# Reading a nanobody interface, change by change

The target is a DUF3168 domain-containing protein from Alphaproteobacteria: MNLKADLRARLAADTAIAALVGNAVSWFEKNRADGYPCLILNTIEPGRDYTHEGPDGLDNPRIQFDCYGTTDVQADALALAVRDEMEGSGVWGGSRFGPGFLESENSFTEGEQDGGQRLYRVSLDFTFYHSAI

The starting binder is a nanobody, numbered sequentially along its chain: QVQLVESGGGVVQAGGSLRLSCAASGSDFSLLIMAWYRQAPGNVRRLVAAIGFDPSITNYEDSVRGRFTISRDNAENTVSLQMNSLKPEDTAIYYCNVIGFNRRGRRRTDSWGQGTQVTVSS

In silico complex, binder last:
Amino acid sequence: MNLKADLRARLAADTAIAALVGNAVSWFEKNRADGYPCLILNTIEPGRDYTHEGPDGLDNPRIQFDCYGTTDVQADALALAVRDEMEGSGVWGGSRFGPGFLESENSFTEGEQDGGQRLYRVSLDFTFYHSAI
Amino acid sequence: QVQLVESGGGVVQAGGSLRLSCAASGSDFSLLIMAWYRQAPGNVRRLVAAIGFDPSITNYEDSVRGRFTISRDNAENTVSLQMNSLKPEDTAIYYCNVIGFNRRGRRRTDSWGQGTQVTVSS
Repeated sequence: MNLKADLRARLAADTAIAALVGNAVSWFEKNRADGYPCLILNTIEPGRDYTHEGPDGLDNPRIQFDCYGTTDVQADALALAVRDEMEGSGVWGGSRFGPGFLESENSFTEGEQDGGQRLYRVSLDFTFYHSAI
Repeated sequence: QVQLVESGGGVVQAGGSLRLSCAASGSDFSLLIMAWYRQAPGNVRRLVAAIGFDPSITNYEDSVRGRFTISRDNAENTVSLQMNSLKPEDTAIYYCNVIGFNRRGRRRTDSWGQGTQVTVSS
């Protein structure tokens, strides 16, 4: 069971996210073949939880969702779609996801240098419970 | 807030073509994500195709990929679904769906058309 693969699949299956970024959802860095807009995922805290019975397979990670657009409207729309999806819960692949909680949201402008394309980024940090099923 | 008018459904023989159209009013169309869903009898409503803000970003259900084409015309506030090589299993009620984003409230909203019947006979 792989949280990273299952979270990517969850996000890629959402209608609004897919309509905004297509298949451009990836961990850590944008795939070279992908364009913008795109969604990049990073683990901020792996969130390993233990009980007095030992590790129970229940984690509470903090994941950062970097929502890139070539306009501020695209980045904002992607961020809202991600927020809406991550506040829900369900099962994808071999993973059960609890409701997500937005921990932070920050906006940035990137990438414009000497006539290069300006990028807009909204970074969302979510925490959620995750377990293998 | 967003009103949707669907058209173009009907009865066609297998192998034929239809073009569905959905006109949206009451919102800035350029901020909307548009999609077509379908619901066959006894089944849940399922995504057929979606088109993003950038009309070059499209997504299709596997069973329609290569046969159906979604497109949008922002000047006319219209989304279309060109359906070619139709099969009996494409028979369903087709629904236009638009997703708007309320930036002030940081919420999305979904709007749905009334549905248009597509029937593909053998």

All structures and binding effects here are computed estimates, and only experiments could confirm them.

## 1. Position 57

The binder's I57, in CDR2, packs against target L20 and P37. Is a colleague right to expect that I to R at position 57 weakens binding?

Yes, predicted binding is far weaker, and the starting design remains the current lead. No reliable pose emerges, but a charged side chain probably suits this nonpolar patch poorly.

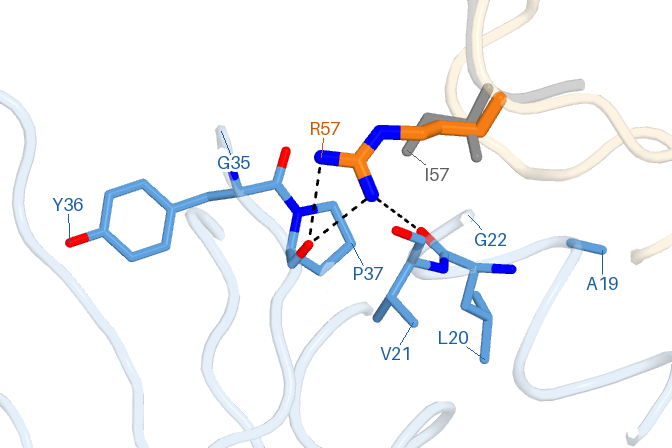
I to R at position 57 beside target L20 and P37, with the old side chain gray, the new one orange and target residues blue. In every panel, a dashed line is a polar contact in that particular model; the description keeps to bonds found in a majority of the models.

## 2. Positions 31, 33, 51 and 106

In CDR1, L31 contacts target V73, and I33 contacts A16, A19 and L20. CDR2's I51 grazes A19, while CDR3's R106 meets L80 and forms a salt bridge with E105, near the like-charged R83. Would L to Y at position 31, I to F at 33, I to L at 51 and R to K at 106 disrupt binding?

Yes, severely, in the prediction, so the set is dropped. The complex cannot be modelled with confidence. The new rings may crowd the target's helices, though no single change can be blamed.

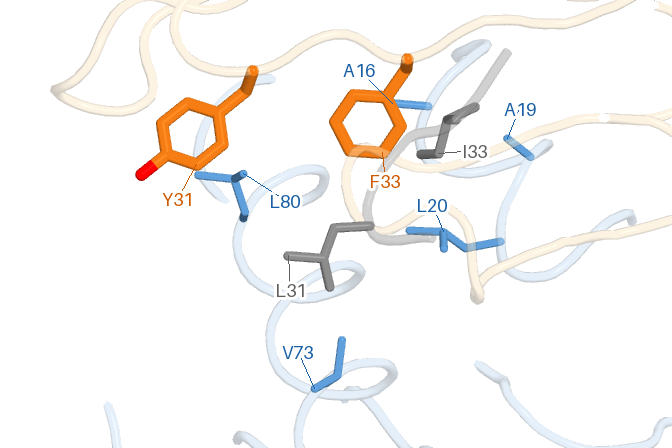
I to F at position 33 and L to Y at 31, with target A16, A19, L20 and V73.

## 3. Position 108

R108, in CDR3, forms salt bridges with target D14 and D84. With R to K at position 108, is predicted binding tightened or loosened?

Tightened, and this variant becomes the current lead. K108 gives up D14, keeps D84 and packs against A81, while the binder's R103 gains contact with target V73. The slimmer lysine may let the loop settle better while preserving its charge.

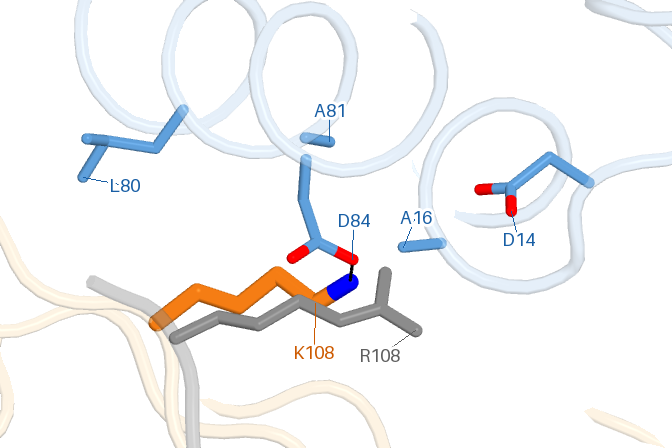
R to K at position 108, with target D14, A81 and D84.

## 4. Position 59

N59, in CDR2, only brushes target A18 in the current lead. Does N to K at position 59 make this a weaker binder?

No, a stronger one by prediction, and the change is carried forward. K59 packs against A18 and hydrogen-bonds to the backbone of target A12. Its longer reach plausibly helps it lie along the helix.

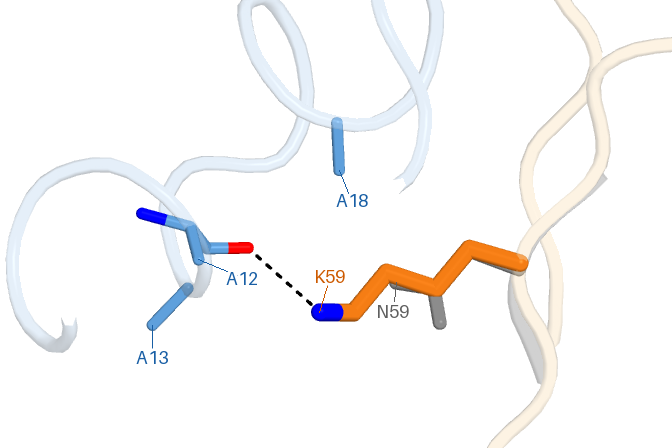
N to K at position 59, with target A12, A13 and A18.

## 5. Position 33

The binder's I33 rests on target A16, A19 and L20. Should we believe a colleague who predicts poorer binding from I to V at position 33?

Yes, computed binding falls sharply, and I33 stays. V33 misses L20, and in CDR3, F101 loses target A81 and R103 loses its salt bridge with D76. In this sequence context, removing a single carbon seems to unsettle the wider interface.

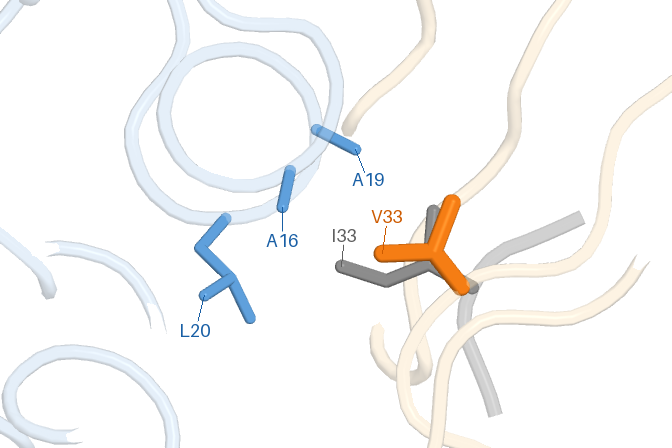
I to V at position 33, with target A16, A19 and L20.

## 6. Position 102

N102, in CDR3, makes only glancing contact with target L80. Would N to D at position 102 disrupt binding?

Yes, the predicted loss is large, and the current lead stands. No dependable pose is found, and so marginal a contact does not explain the loss. The added charge might disturb the loop in this particular background.

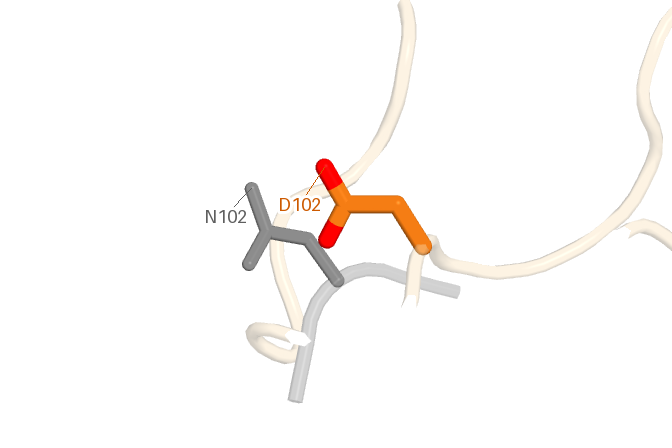
N to D at position 102, with no target residue close enough to draw.

## 7. Position 59

The binder's K59 touches target A18 and hydrogen-bonds to the backbone of A12. Does K to Q at position 59 tighten or loosen the modelled binding?

It loosens it, so lysine is kept. Q59 still packs on A18, but its hydrogen bond goes to the backbone of T15. As lysine outperforms both asparagine and glutamine, length or positive charge probably counts for more than simply having a hydrogen bond.

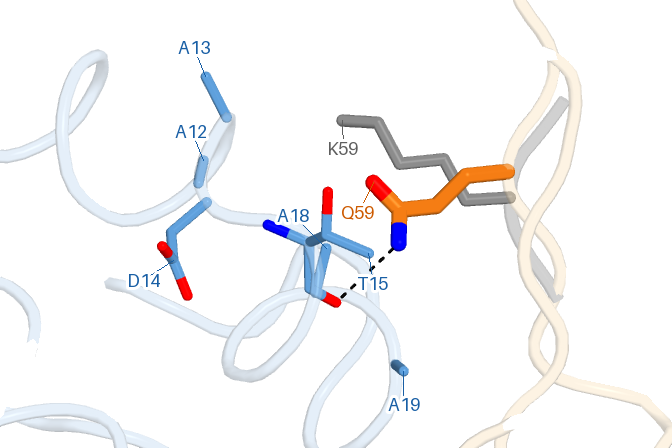
K to Q at position 59, with target A12, T15 and A18.

## 8. Positions 52, 101, 103 and 106

CDR2's G52 skims target A19. In CDR3, F101 packs on target A77, L80 and A81, R103 pairs with D72 and D76, and R106 pairs with E105. Do G to Y at position 52, F to Y at 101, R to N at 103 and R to L at 106 make a weaker binder?

Yes, a much weaker one in the prediction, and none is kept. There is no trustworthy pose. Bulk at 52, a hydroxyl in a nonpolar patch and the removed charges could each contribute.

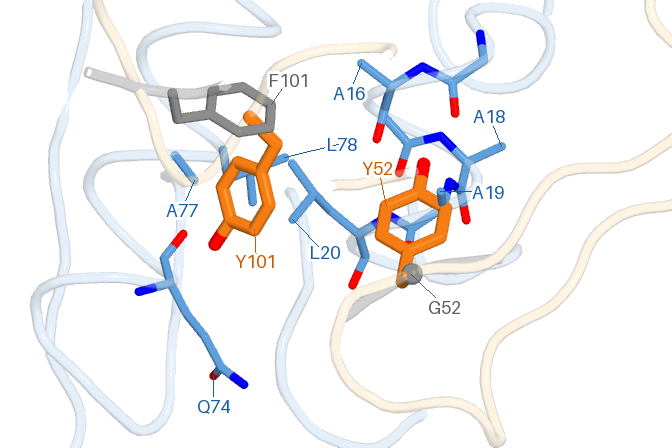
F to Y at position 101 and G to Y at 52, laid onto the earlier design's pose, with target A19, L20 and A77.

## 9. Positions 35, 53, 57 and 106

The binder's A35, in CDR1, grazes target T15. CDR2's F53 contacts L20, I57 contacts A19, L20 and P37, and R106 pairs with E105. A colleague expects poorer binding from A to N at position 35, F to L at 53, I to L at 57 and R to H at 106. Would you agree?

The prediction does, by a wide margin, and the current lead is unchanged. No convincing complex forms. Leucine preserves nonpolar character but alters shape, and histidine is mostly uncharged, so packing or charge pairing may suffer. The effects cannot be separated.

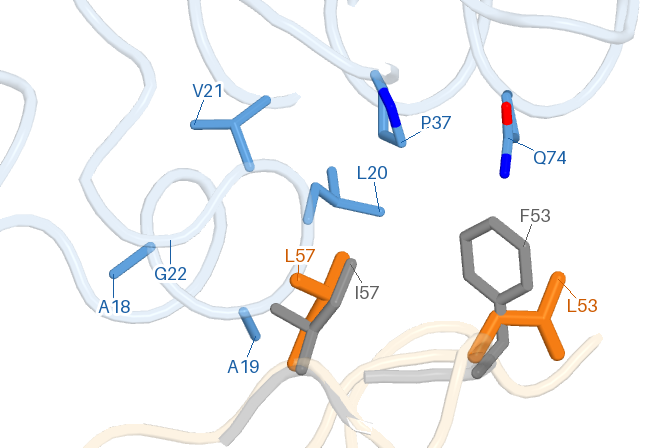
I to L at position 57 and F to L at 53, with target A19, L20, P37 and Q74.

## 10. Position 51

The binder's I51 has only a faint contact with target A19. Would I to F at position 51 disrupt binding?

Yes, predicted binding drops steeply, so isoleucine stays. The pose becomes uncertain. This position usually faces into a nanobody's own fold, where a ring might distort CDR2.

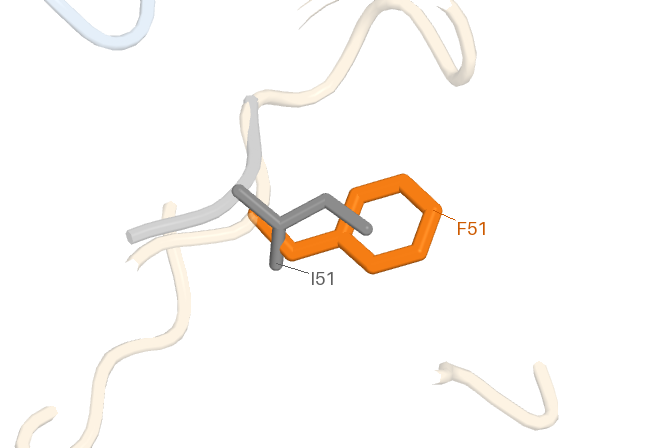
I to F at position 51, with no target residue near enough to draw.

## 11. Positions 33, 34, 102 and 105

The binder's I33 packs on target A16, A19 and L20, and N102 brushes L80. Neither M34 in CDR1 nor G105 in CDR3 steadily touches the target. With I to V at position 33, M to L at 34, N to D at 102 and G to R at 105, is predicted binding tightened or loosened?

Tightened, and the whole set enters the current lead. V33 packs on A19 and L20, D102 still just brushes L80, and L34 and R105 make no lasting target contact. The binder's F101 loses A81.

These contacts do not explain the gain, and V33 and D102 each fared badly alone. Perhaps L34 adjusts the packing beneath CDR1, or R105 offsets the charge of D102, but only the combination can be credited.

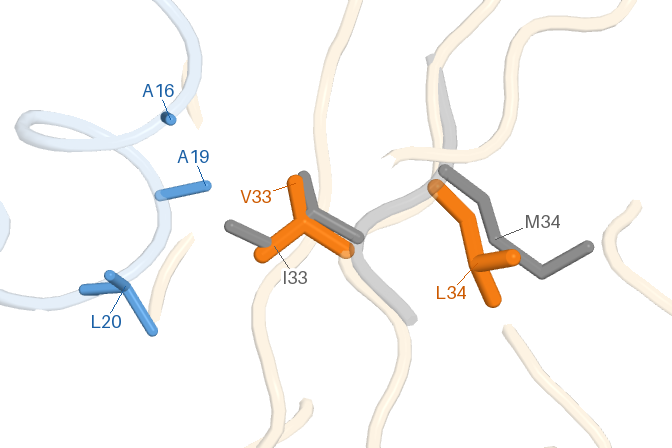
I to V at position 33 and M to L at 34, with target A16, A19 and L20.

## 12. Positions 31, 59, 102 and 108

The binder's L31 now packs on target V73 and K59 on A18, while D102 grazes L80 and K108 pairs with D84. Do L to D at position 31, K to N at 59, D to N at 102 and K to R at 108 weaken the binder?

Yes, it is predicted to be weaker, and the set is discarded. D31 scarcely reaches V73, and N102 remains marginal. N59 hydrogen-bonds to the backbone of A18, R108 regains D14, and F101 recovers A81. Poorer packing at 31 or the loss of the helpful lysines may outweigh these additions.

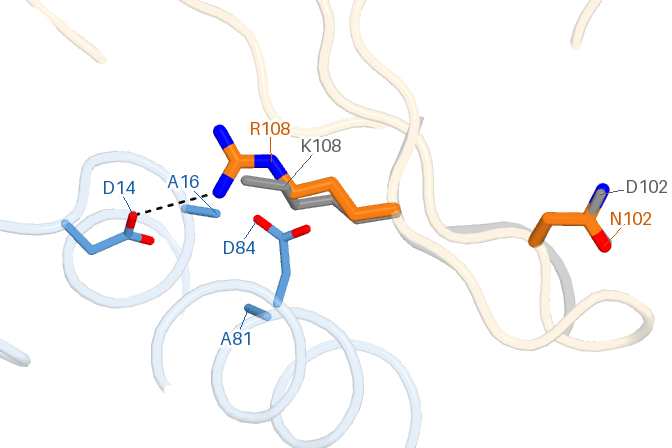
K to R at position 108 and D to N at 102, with target D14, A81 and D84.

## 13. Position 52

The binder's G52 lies just within reach of target A19. Is a colleague's forecast of poorer binding with G to A at position 52 borne out?

Yes, the computed loss is large, and glycine stays. A52 packs on A19 and F101 regains target A81, so the contacts do not account for the result. CDR2 may need glycine's backbone freedom or its small size.

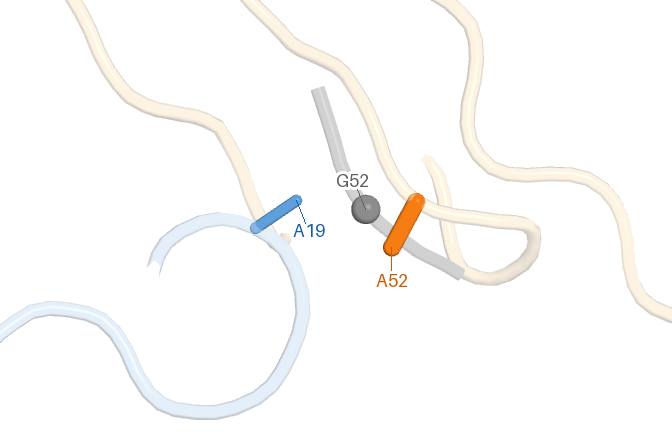
G to A at position 52, with target A19.

## 14. Positions 34, 59, 102 and 108

The binder's L34 has no steady target partner, K59 contacts A18, D102 skims L80 and K108 pairs with D84. Would L to M at position 34, K to N at 59, D to N at 102 and K to R at 108 disrupt binding?

Yes, heavily, according to the prediction, and the current lead holds. No credible pose remains. Trial 12 shares the last three changes and loses less, hinting that L34 supports this design, although the variants also differ at position 31.

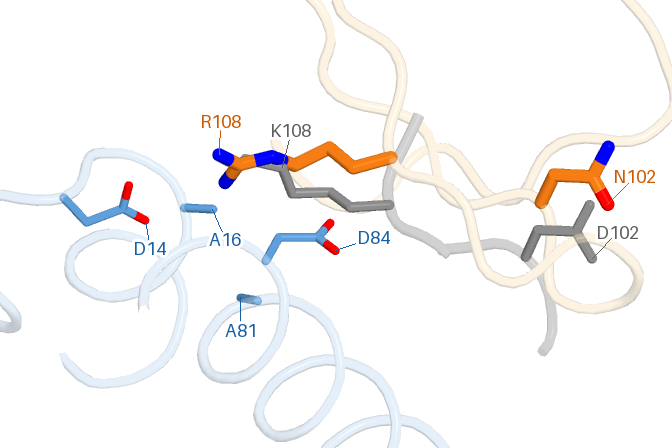
K to R at position 108 and D to N at 102, beside target D14, A16, A81 and D84.

## 15. Position 33

The binder's V33 sits against target A19 and L20. With V to R at position 33, is predicted binding tightened or loosened?

Greatly loosened, so valine is retained. No reliable pose is obtained. Arginine would probably force a long, charged side chain into a snug nonpolar site.

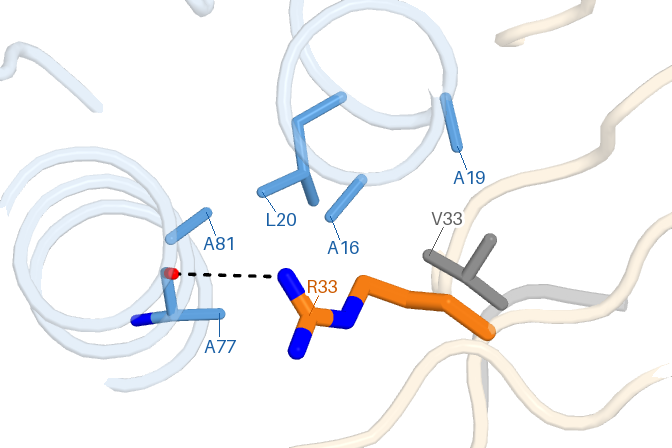
V to R at position 33, with target A16, A19, L20, A77 and A81.

## 16. Position 103

The binder's R103 forms salt bridges with target D72 and D76 and packs on V73 and D76. Does R to I at position 103 make a weaker binder?

No, predicted binding is about the same, and the current lead keeps arginine. I103 packs on D76 without the salt bridges, and the binder's L31 loses V73. Those charge pairs may add little overall, as is common when water competes for them.

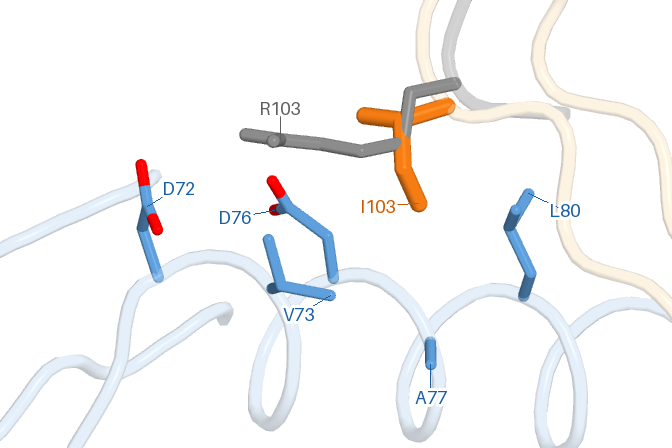
R to I at position 103, with target D72, V73 and D76.

## What the predictions favor

The best design comes from trial 11 and carries V33, L34, K59, D102, R105 and K108. Its modelled interface is confident, and its predicted binding far exceeds that of the starting design.

Its sequence is: QVQLVESGGGVVQAGGSLRLSCAASGSDFSLLVLAWYRQAPGNVRRLVAAIGFDPSITKYEDSVRGRFTISRDNAENTVSLQMNSLKPEDTAIYYCNVIGFDRRRRRKTDSWGQGTQVTVSS

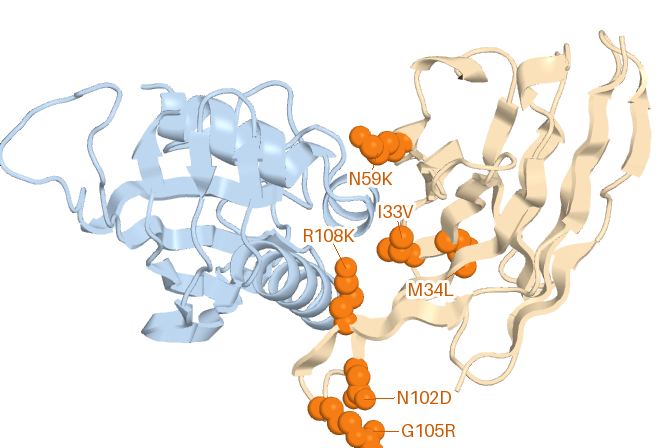
The final complex, with the target pale blue, the binder pale orange and side chains that differ from the start as orange spheres.

The predictions favor closely fitted nonpolar side chains against the target's helices. Binder V33 and I57 cover A19 and L20, F53 and F101 link L20 to A77, L31 meets V73, and I99 meets A16. In the framework, Y37 hydrogen-bonds to T15 and L47 packs against it, though these two and I99 were never varied.

Around that core, lysine is favored at 59, along target A18, and at 108, opposite D84. R106 pairs with E105 but was never changed alone, while the charge at 103 appears dispensable.

The predictions argue against arginine at 33 or 57, a ring at 51 and even alanine in place of G52. They also favor keeping V33, L34, D102 and R105 together, since a change that hurts alone can belong to a better combination.